# Mutating a minibinder against a bacterial DUF5615 domain-containing protein

Target sequence: MRLFIDECLSPTFARQLAELGHDAIHPLHGGRRGQLDHTVKDACIAEDRVIVTENVGDFKALLGKEPIHPGLIALPQTGRVQGWALILAALAFLERQGRDPMDALVNHCLEFDETGKPRLHPLFAPD

Starting binder sequence: SRLREIMERIKGKLTPAQRAQIEKIRAKYRELLREARGDPAKVRKLKRYFQAEIGNHLKAIDDPEILKLLVEQRAVAKELEAQQ

The two are predicted to dock like this:
Amino acid sequence: MRLFIDECLSPTFARQLAELGHDAIHPLHGGRRGQLDHTVKDACIAEDRVIVTENVGDFKALLGKEPIHPGLIALPQTGRVQGWALILAALAFLERQGRDPMDALVNHCLEFDETGKPRLHPLFAPD
Amino acid sequence: SRLREIMERIKGKLTPAQRAQIEKIRAKYRELLREARGDPAKVRKLKRYFQAEIGNHLKAIDDPEILKLLVEQRAVAKELEAQQ
């Protein structure tokens, strides 16, 4: 997958994802530190990158206004160890949705319920 | 064609509301493709997104007969791609 790991998440997630064969970046490694959320959103749309974030409300609002977007993986605030486990669970869930996980996330948001179960739902701009 | 026949079978299993959503998606991508005229990379991206969004909508209906037809459609599409 092509992923952008939000600044508030551990930069080790991008490295660990790269070791698994994903194209993942974090702002500290890509020279994008301190960018505003709308700048991040625009760059990820242009670069076809799924945003991975704990800042769910802000990115839902930004992406929900777009006619198209690559999608969002929304993590609960659970710390680094549990955060990594949830990223792995998200990837495994998306692999089960079809041959290309990127297609499953087009105009969608992946979240976790209170039991840690992944839920995929639409995130649309109004037509 | 074989893909068109499968799509017509899928459409025959949709409610009017489900078909209206397909047409809403078509209208959105028709406008986006019009705006992307002259940009082949953006056109390719939009076509991929369109197919993904249609597929996601059909899959979300969670109808066993539609899911079976989607599997058949992917198999036919892969066969035709291999003939290129």
């Amino acid at each position: 997958m092509r992923l952008f790991i939000d600044e508030c998440l551990s930069p080790t997630f991008a490295r660990q994802l790269a070791e698994l064969g994903h194209d993942a970046i974090h702002p500290l490694h890509g020279g994008r530190r301190g960018q505003l959320d709308h700048t991040v959103k625009d760059a990820c749309i242009a670069e076809d990158r799924v945003i991975v974030t704990e800042n769910v409300g802000d990115f839902k609002a930004l992406l929900g206004k777009e006619p198209i977007h690559p999608g969002l993986i929304a993590l609960p605030q659970t710390g680094r160890v549990q955060g990594w486990a949830l990223i792995l669970a998200a990837l495994a869930f998306l692999e089960r949705q079809g041959r290309d996980p990127m297609d499953a996330l087009v105009n969608h948001c992946l979240e976790f319920d209170e039991t840690g179960k992944p839920r995929l739902h639409p995130l649309f701009a109004p037509d | 064609s074989r893909l068109r026949e499968i799509m017509e079978r899928i459409k025959g299993k949709l409610t009017p509301a489900q078909r209206a959503q397909i047409e809403k998606i078509r209208a959105k991508y028709r406008e986006l493709l019009r705006e992307a005229r002259g940009d082949p990379a953006k056109v390719r991206k939009l076509k991929r997104y369109f197919q993904a969004e249609i597929g996601n909508h059909l899959k979300a209906i969670d109808d066993p007969e539609i899911l079976k037809l989607l599997v058949e459609q992917r198999a036919v599409a892969k066969e035709l791609e291999a003939q290129q």

Every structure and binding effect described here is a computational prediction, not a measurement.

## 1. K28R/R48M

The predicted effect of K28R/R48M on binding was strongly negative. The binder's K28 had hydrogen-bonded to the backbone of target P67, and its R48 had formed salt bridges with target D48 and D103. The mutant could not be placed reliably. Uncharged methionine cannot replace those bridges, though K28R may share the blame.

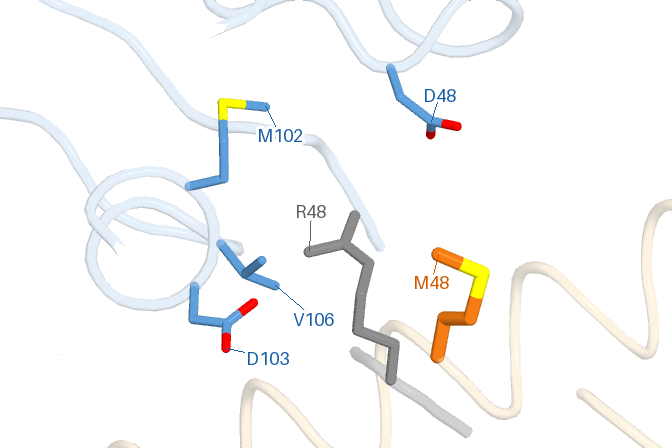
R48M near target D48, M102, D103 and V106, with the old side chain gray, the new one orange and target residues blue. Dashes in these pictures mark polar contacts in a single prediction; only those that persist from model to model count as bonds in the text.

## 2. Y49W

If tested, Y49W would be expected to fall far behind the parent sequence, the best design so far. Y49, on the binder's third helix, had hydrogen-bonded to target D48 and rested against D48, I68, H69 and V106. With tryptophan the binding mode became uncertain, perhaps because the larger ring fitted poorly in this background.

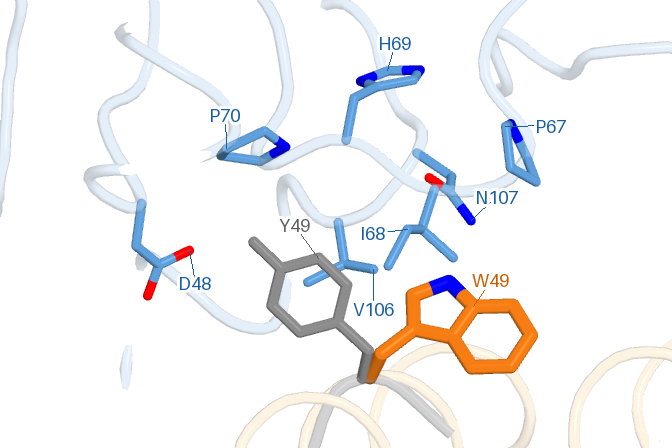
Y49W laid onto the earlier design's pose, near target D48, I68, H69 and V106.

## 3. D62G

With D62G, the modelled complex held together about as before. This binder loop position made no lasting target contact as either residue. The binder's K45 picked up packing against target D48, but the mutation was not kept.

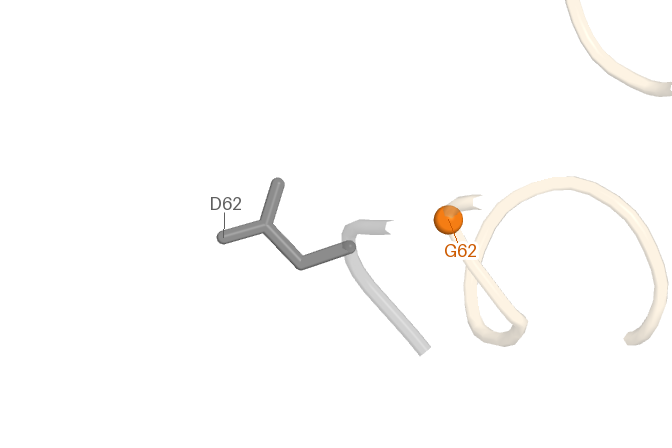
D62G, with no target residue close enough to draw.

## 4. Y29K/N56Y

Under Y29K/N56Y, predicted binding was much worse. Binder Y29 had leaned on target I68, while N56 had hydrogen-bonded to the target's D103 backbone and touched H108. No dependable arrangement emerged. Lysine may be a poor partner for greasy I68, or tyrosine too bulky at 56.

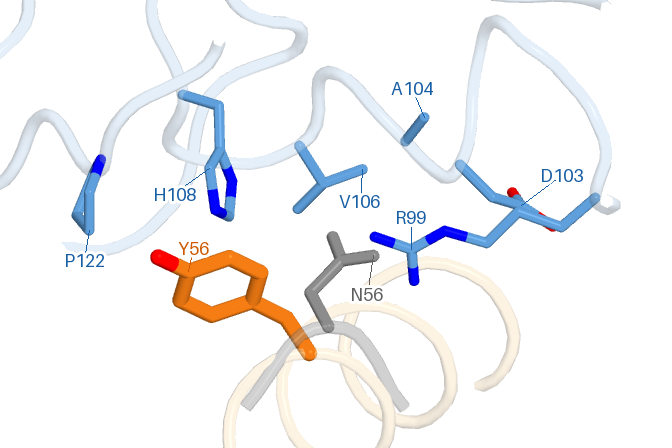
N56Y near target R99, D103, V106 and H108.

## 5. K28Q/Y49R

K28Q/Y49R had a large negative effect on computed binding, leaving the binder's position unresolved. Arginine could in principle pair with target D48, but probably lacked the broad ring that Y49 had laid against I68 and V106. K28's bond to the target backbone was also at stake.

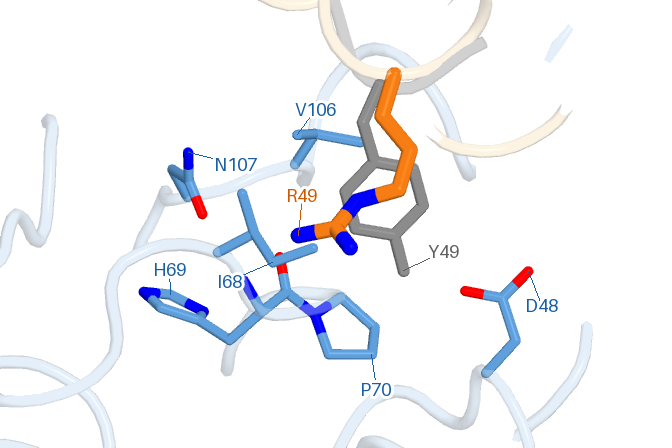
Y49R laid onto the earlier design's pose, near target D48, I68, H69 and V106.

## 6. K24H

K24H should, by prediction, come out about level with the parent sequence. K24, on the binder's second helix, had only grazed target D127, and histidine made no lasting contact. Little seemed to depend on this position, and lysine stayed.

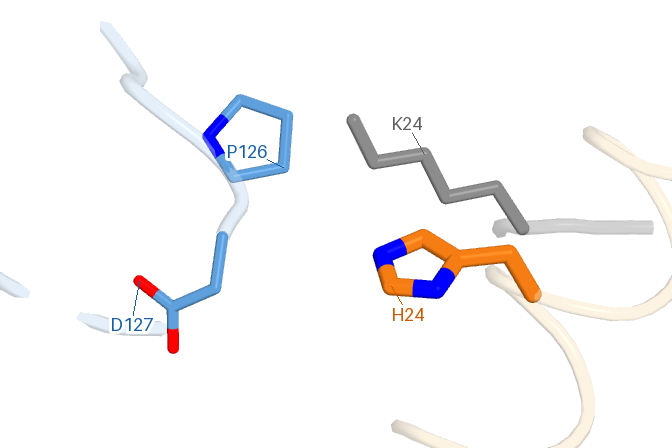
K24H near target P126 and D127.

## 7. K45I/E53F/N56L/L67D

Owing to K45I/E53F/N56L/L67D, the complex was predicted to weaken. Binder K45, E53 and N56 had hydrogen-bonded to the target's I45 backbone, N107 and D103 backbone, respectively, and their hydrophobic replacements cannot do so. Binder L67 had made no regular target contact. The mutant's placement was too uncertain to single out a cause.

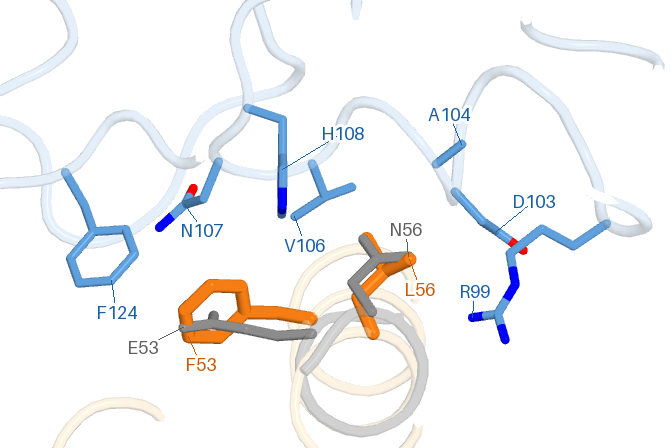
N56L and E53F near target D103, V106, N107 and H108.

## 8. L46N/R48T/E53T/N56L

Under L46N/R48T/E53T/N56L, modelled binding was far worse, with no trustworthy docking. Binder L46 had merely brushed target I68, so the likelier costs were R48's salt bridges and the hydrogen bonds from E53 and N56. Threonine is short, and leucine has no polar tip.

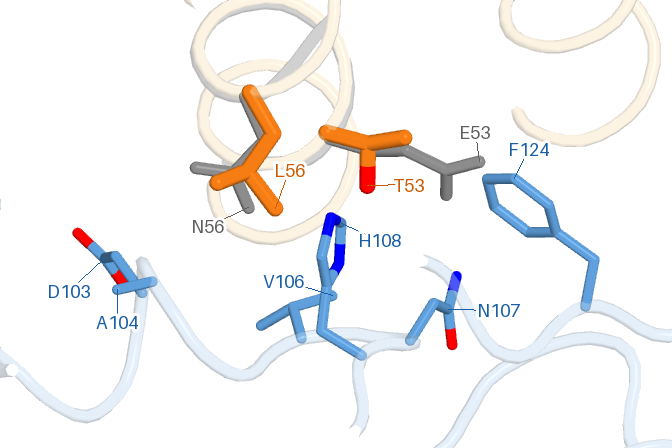
N56L and E53T laid onto the earlier design's pose, near target D103, N107 and H108.

## 9. K28R/Y49L

The computed effect of K28R/Y49L was sharply negative, and the binder found no clear seat. Leucine kept position 49 hydrophobic but could not hydrogen-bond to target D48 as tyrosine had. K28R, at the contact with target P67, could also have contributed.

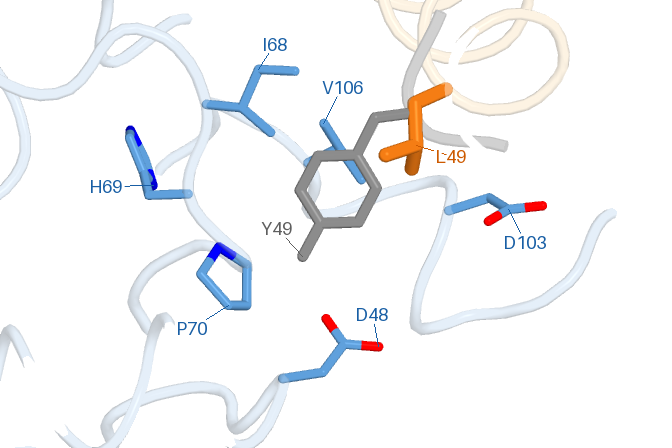
Y49L near target D48, I68, H69 and V106.

## 10. K24Y/K45M/R48Q/E53Q

In a test, K24Y/K45M/R48Q/E53Q would be expected to trail the parent sequence badly. Its interface could not be pinned down. Glutamine can hydrogen-bond, but lacks the charge that binder R48 had offered target D48 and D103. Methionine also removed the group through which binder K45 had bonded to the target backbone.

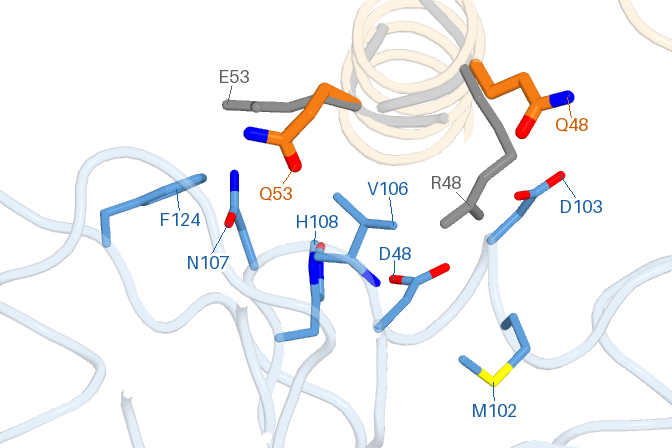
E53Q and R48Q laid onto the earlier design's pose, near target D48, D103 and N107.

## 11. K24S/K59G

K24S/K59G left the predicted complex about as strong as before. The binder lost K24's faint contact with target D127 and K59's hydrogen bond to the target's Q97 backbone. Its A52 backbone gained a bond to target R99, while its R74 came near that same positive residue. Neither lysine appeared essential, but the parent sequence stood.

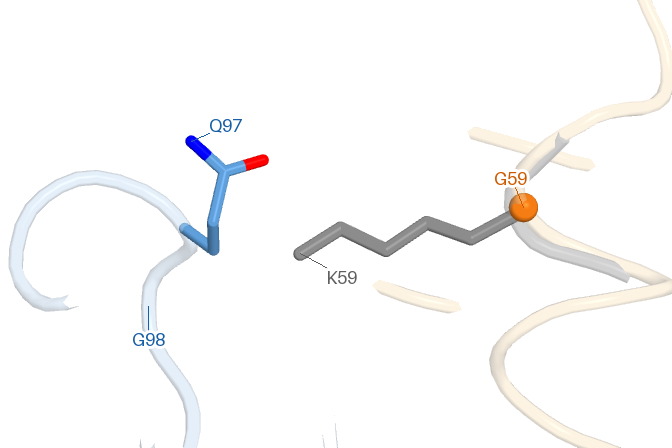
K59G near target Q97 and G98.

## 12. A52R

Under A52R, binding was predicted to be much worse. The binder's small A52 had nestled against target D103 and V106, and the mutant had no convincing bound arrangement. Although acidic D103 might seem to invite arginine, there was probably no room for it.

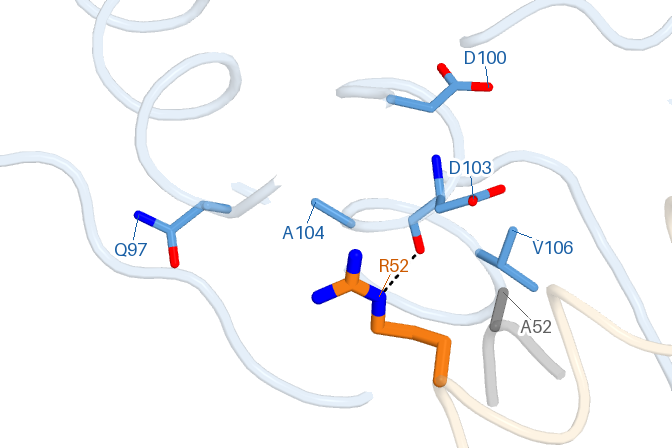
A52R near target D100, D103, A104 and V106.

## 13. G55N/K59Y

The effect of G55N/K59Y on predicted binding was positive. Binder position 55, previously without a lasting contact, now brushed target R99. Y59 exchanged lysine's bond to the target's Q97 backbone for packing against R99. An aromatic ring plausibly suits an arginine neighbor better than another positive charge does, though neither mutation was tried alone. This mutant became the parent sequence.

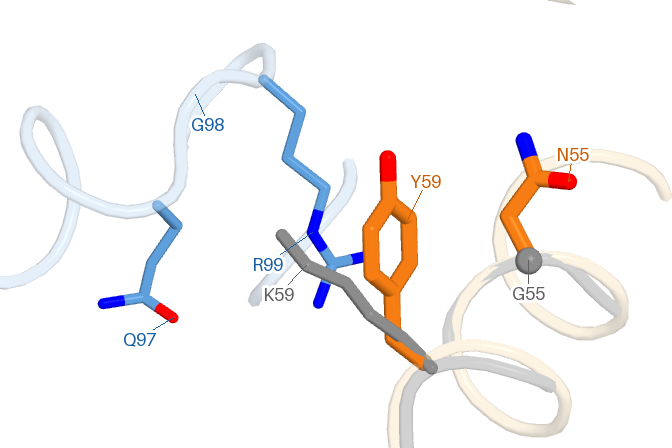
K59Y and G55N near target Q97, G98 and R99.

## 14. K45R/Y49W

If tested, K45R/Y49W would be expected to beat the parent sequence. Binder R45 hydrogen-bonded to the backbone of target A46 instead of I45, and packed against A46 and D48. W49 kept the bond to target D48 and the contact with I68, reaching I45 while leaving H69, P70 and V106. Elsewhere, binder K28 met target I68 and N55 bonded to D103, while E53 and R74 lost bonds to target N107 and G98.

Y49W alone had fared badly in mutant 2, so tryptophan's value apparently depended on R45, the newly added N55 and Y59, or both. The pair was carried forward.

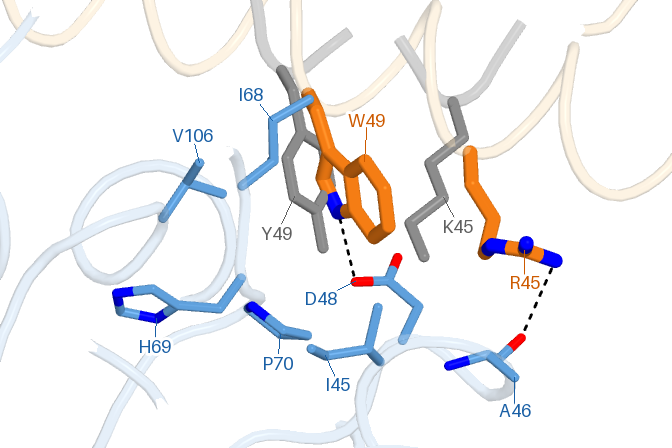
Y49W and K45R near target I45, A46, D48 and I68.

## 15. T15S/R26E/F50L/D62G

Owing to T15S/R26E/F50L/D62G, the modelled complex strengthened. None of these binder positions held a lasting target contact before or after, so their own contacts do not explain the gain. Binder Y59 newly packed against target Q97, and V71 against G98, hinting at a subtle repositioning. All four mutations were kept.

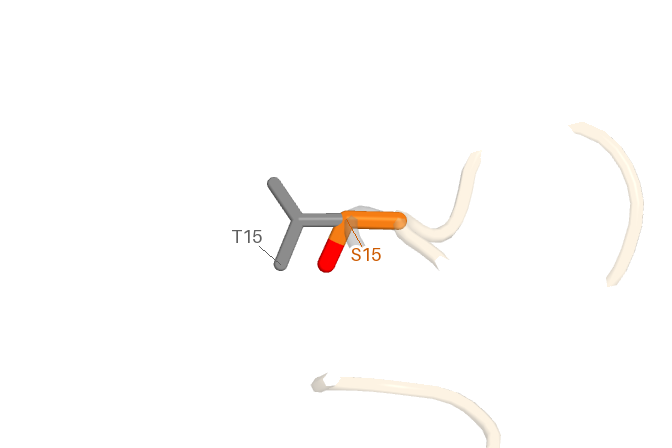
T15S, with no target residue close enough to draw.

## 16. N56Q

Under N56Q, predicted binding was better. Binder N56 had hydrogen-bonded to target R99 and the D103 backbone, and touched H108. Q56 gave up R99 and H108 but bonded to the backbones of both D103 and V106. Its extra carbon probably let the amide bridge them. Q56 joined the parent sequence.

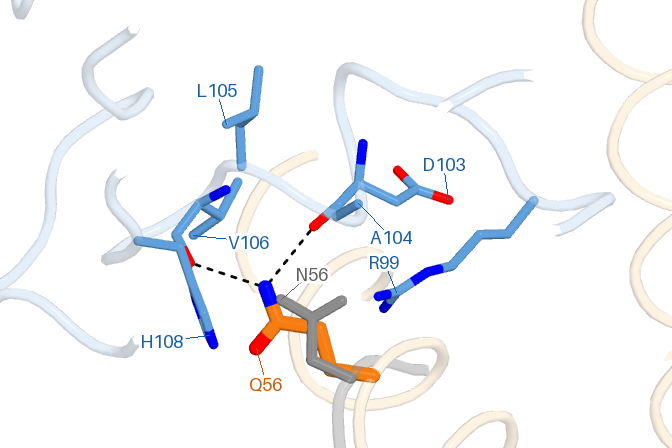
N56Q near target R99, D103, V106 and H108.

## 17. A52V/V71Y

A52V/V71Y had a strongly negative effect on computed binding, and the binder's orientation became doubtful. Like arginine earlier, valine may have crowded A52's spot against target D103 and V106. However, binder V71 had been lightly touching target G98, and a large tyrosine there could also have interfered.

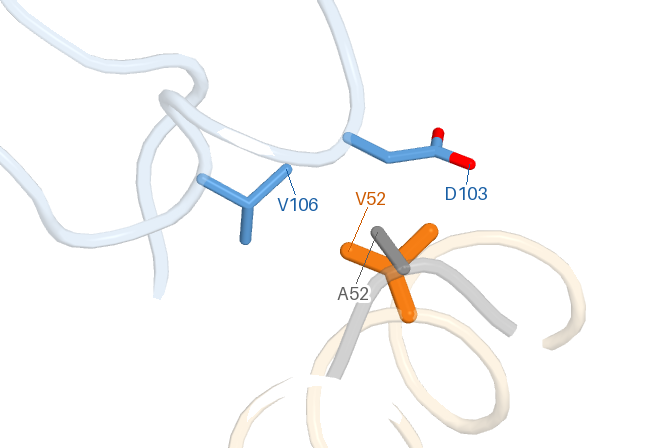
A52V near target D103 and V106.

## 18. W49Y/N55E/Q56L/Y59K

W49Y/N55E/Q56L/Y59K should, by prediction, finish far behind the parent sequence. Binder Y49 still bonded to target D48, but E55 and L56 lost the hydrogen bonds to target D103 and V106, and K59 put a positive charge beside target R99. Binder R48 also lost its packing on target D48 and its hold on M102. New contacts from binder L32, A52 and E53 evidently did not compensate, and the mutations were discarded.

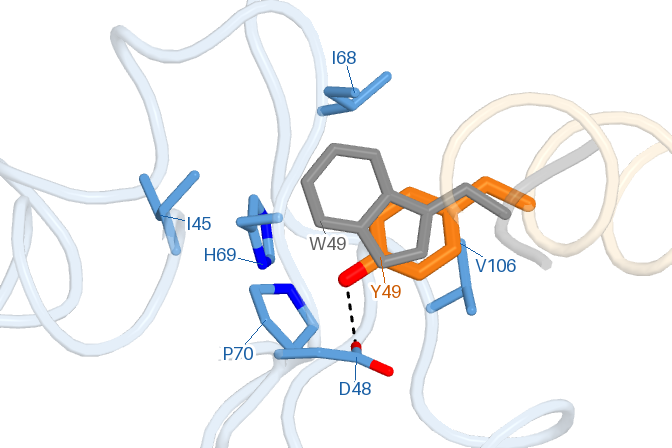
W49Y near target I45, D48, I68, H69 and V106.

## What this target wants

The best design was mutant 16, carrying T15S/R26E/K45R/Y49W/F50L/G55N/N56Q/K59Y/D62G. Its predicted binding was far better than the starting design's, and its interface was modelled with confidence.

Final binder sequence: SRLREIMERIKGKLSPAQRAQIEKIEAKYRELLREARGDPAKVRRLKRWLQAEINQHLYAIGDPEILKLLVEQRAVAKELEAQQ

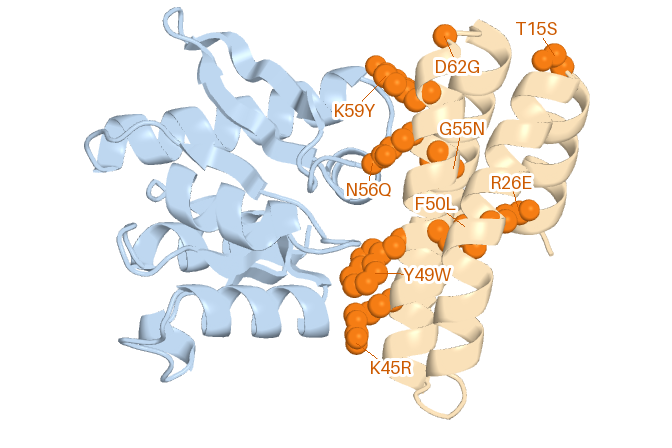
The final complex, with the target pale blue, the binder pale orange and side chains that differ from the start as orange spheres.

The predictions favor an interface carried by the binder's third helix. They favor arginine at 48 to bridge target D48 and D103, and an aromatic residue at 49 that can hydrogen-bond to D48 while covering I68. Tryptophan there was favored only alongside R45, N55 and Y59, with R45 reaching the target's A46 backbone. Further along, they favor tiny alanine at 52, asparagine at 55 for target D103, glutamine at 56 for the D103 and V106 backbones, and tyrosine at 59 against Q97 and R99. From the flanking helices, binder Y29 covers target I68 and R74 pairs with target E95.

The predictions argue against enlarging position 52, removing the charge at 48, losing the ring at 49, or putting leucine or tyrosine at 56. Most of those warnings come from combined mutations, so the clearest single-residue lessons are to avoid arginine at 52 and to prefer glutamine over asparagine at 56.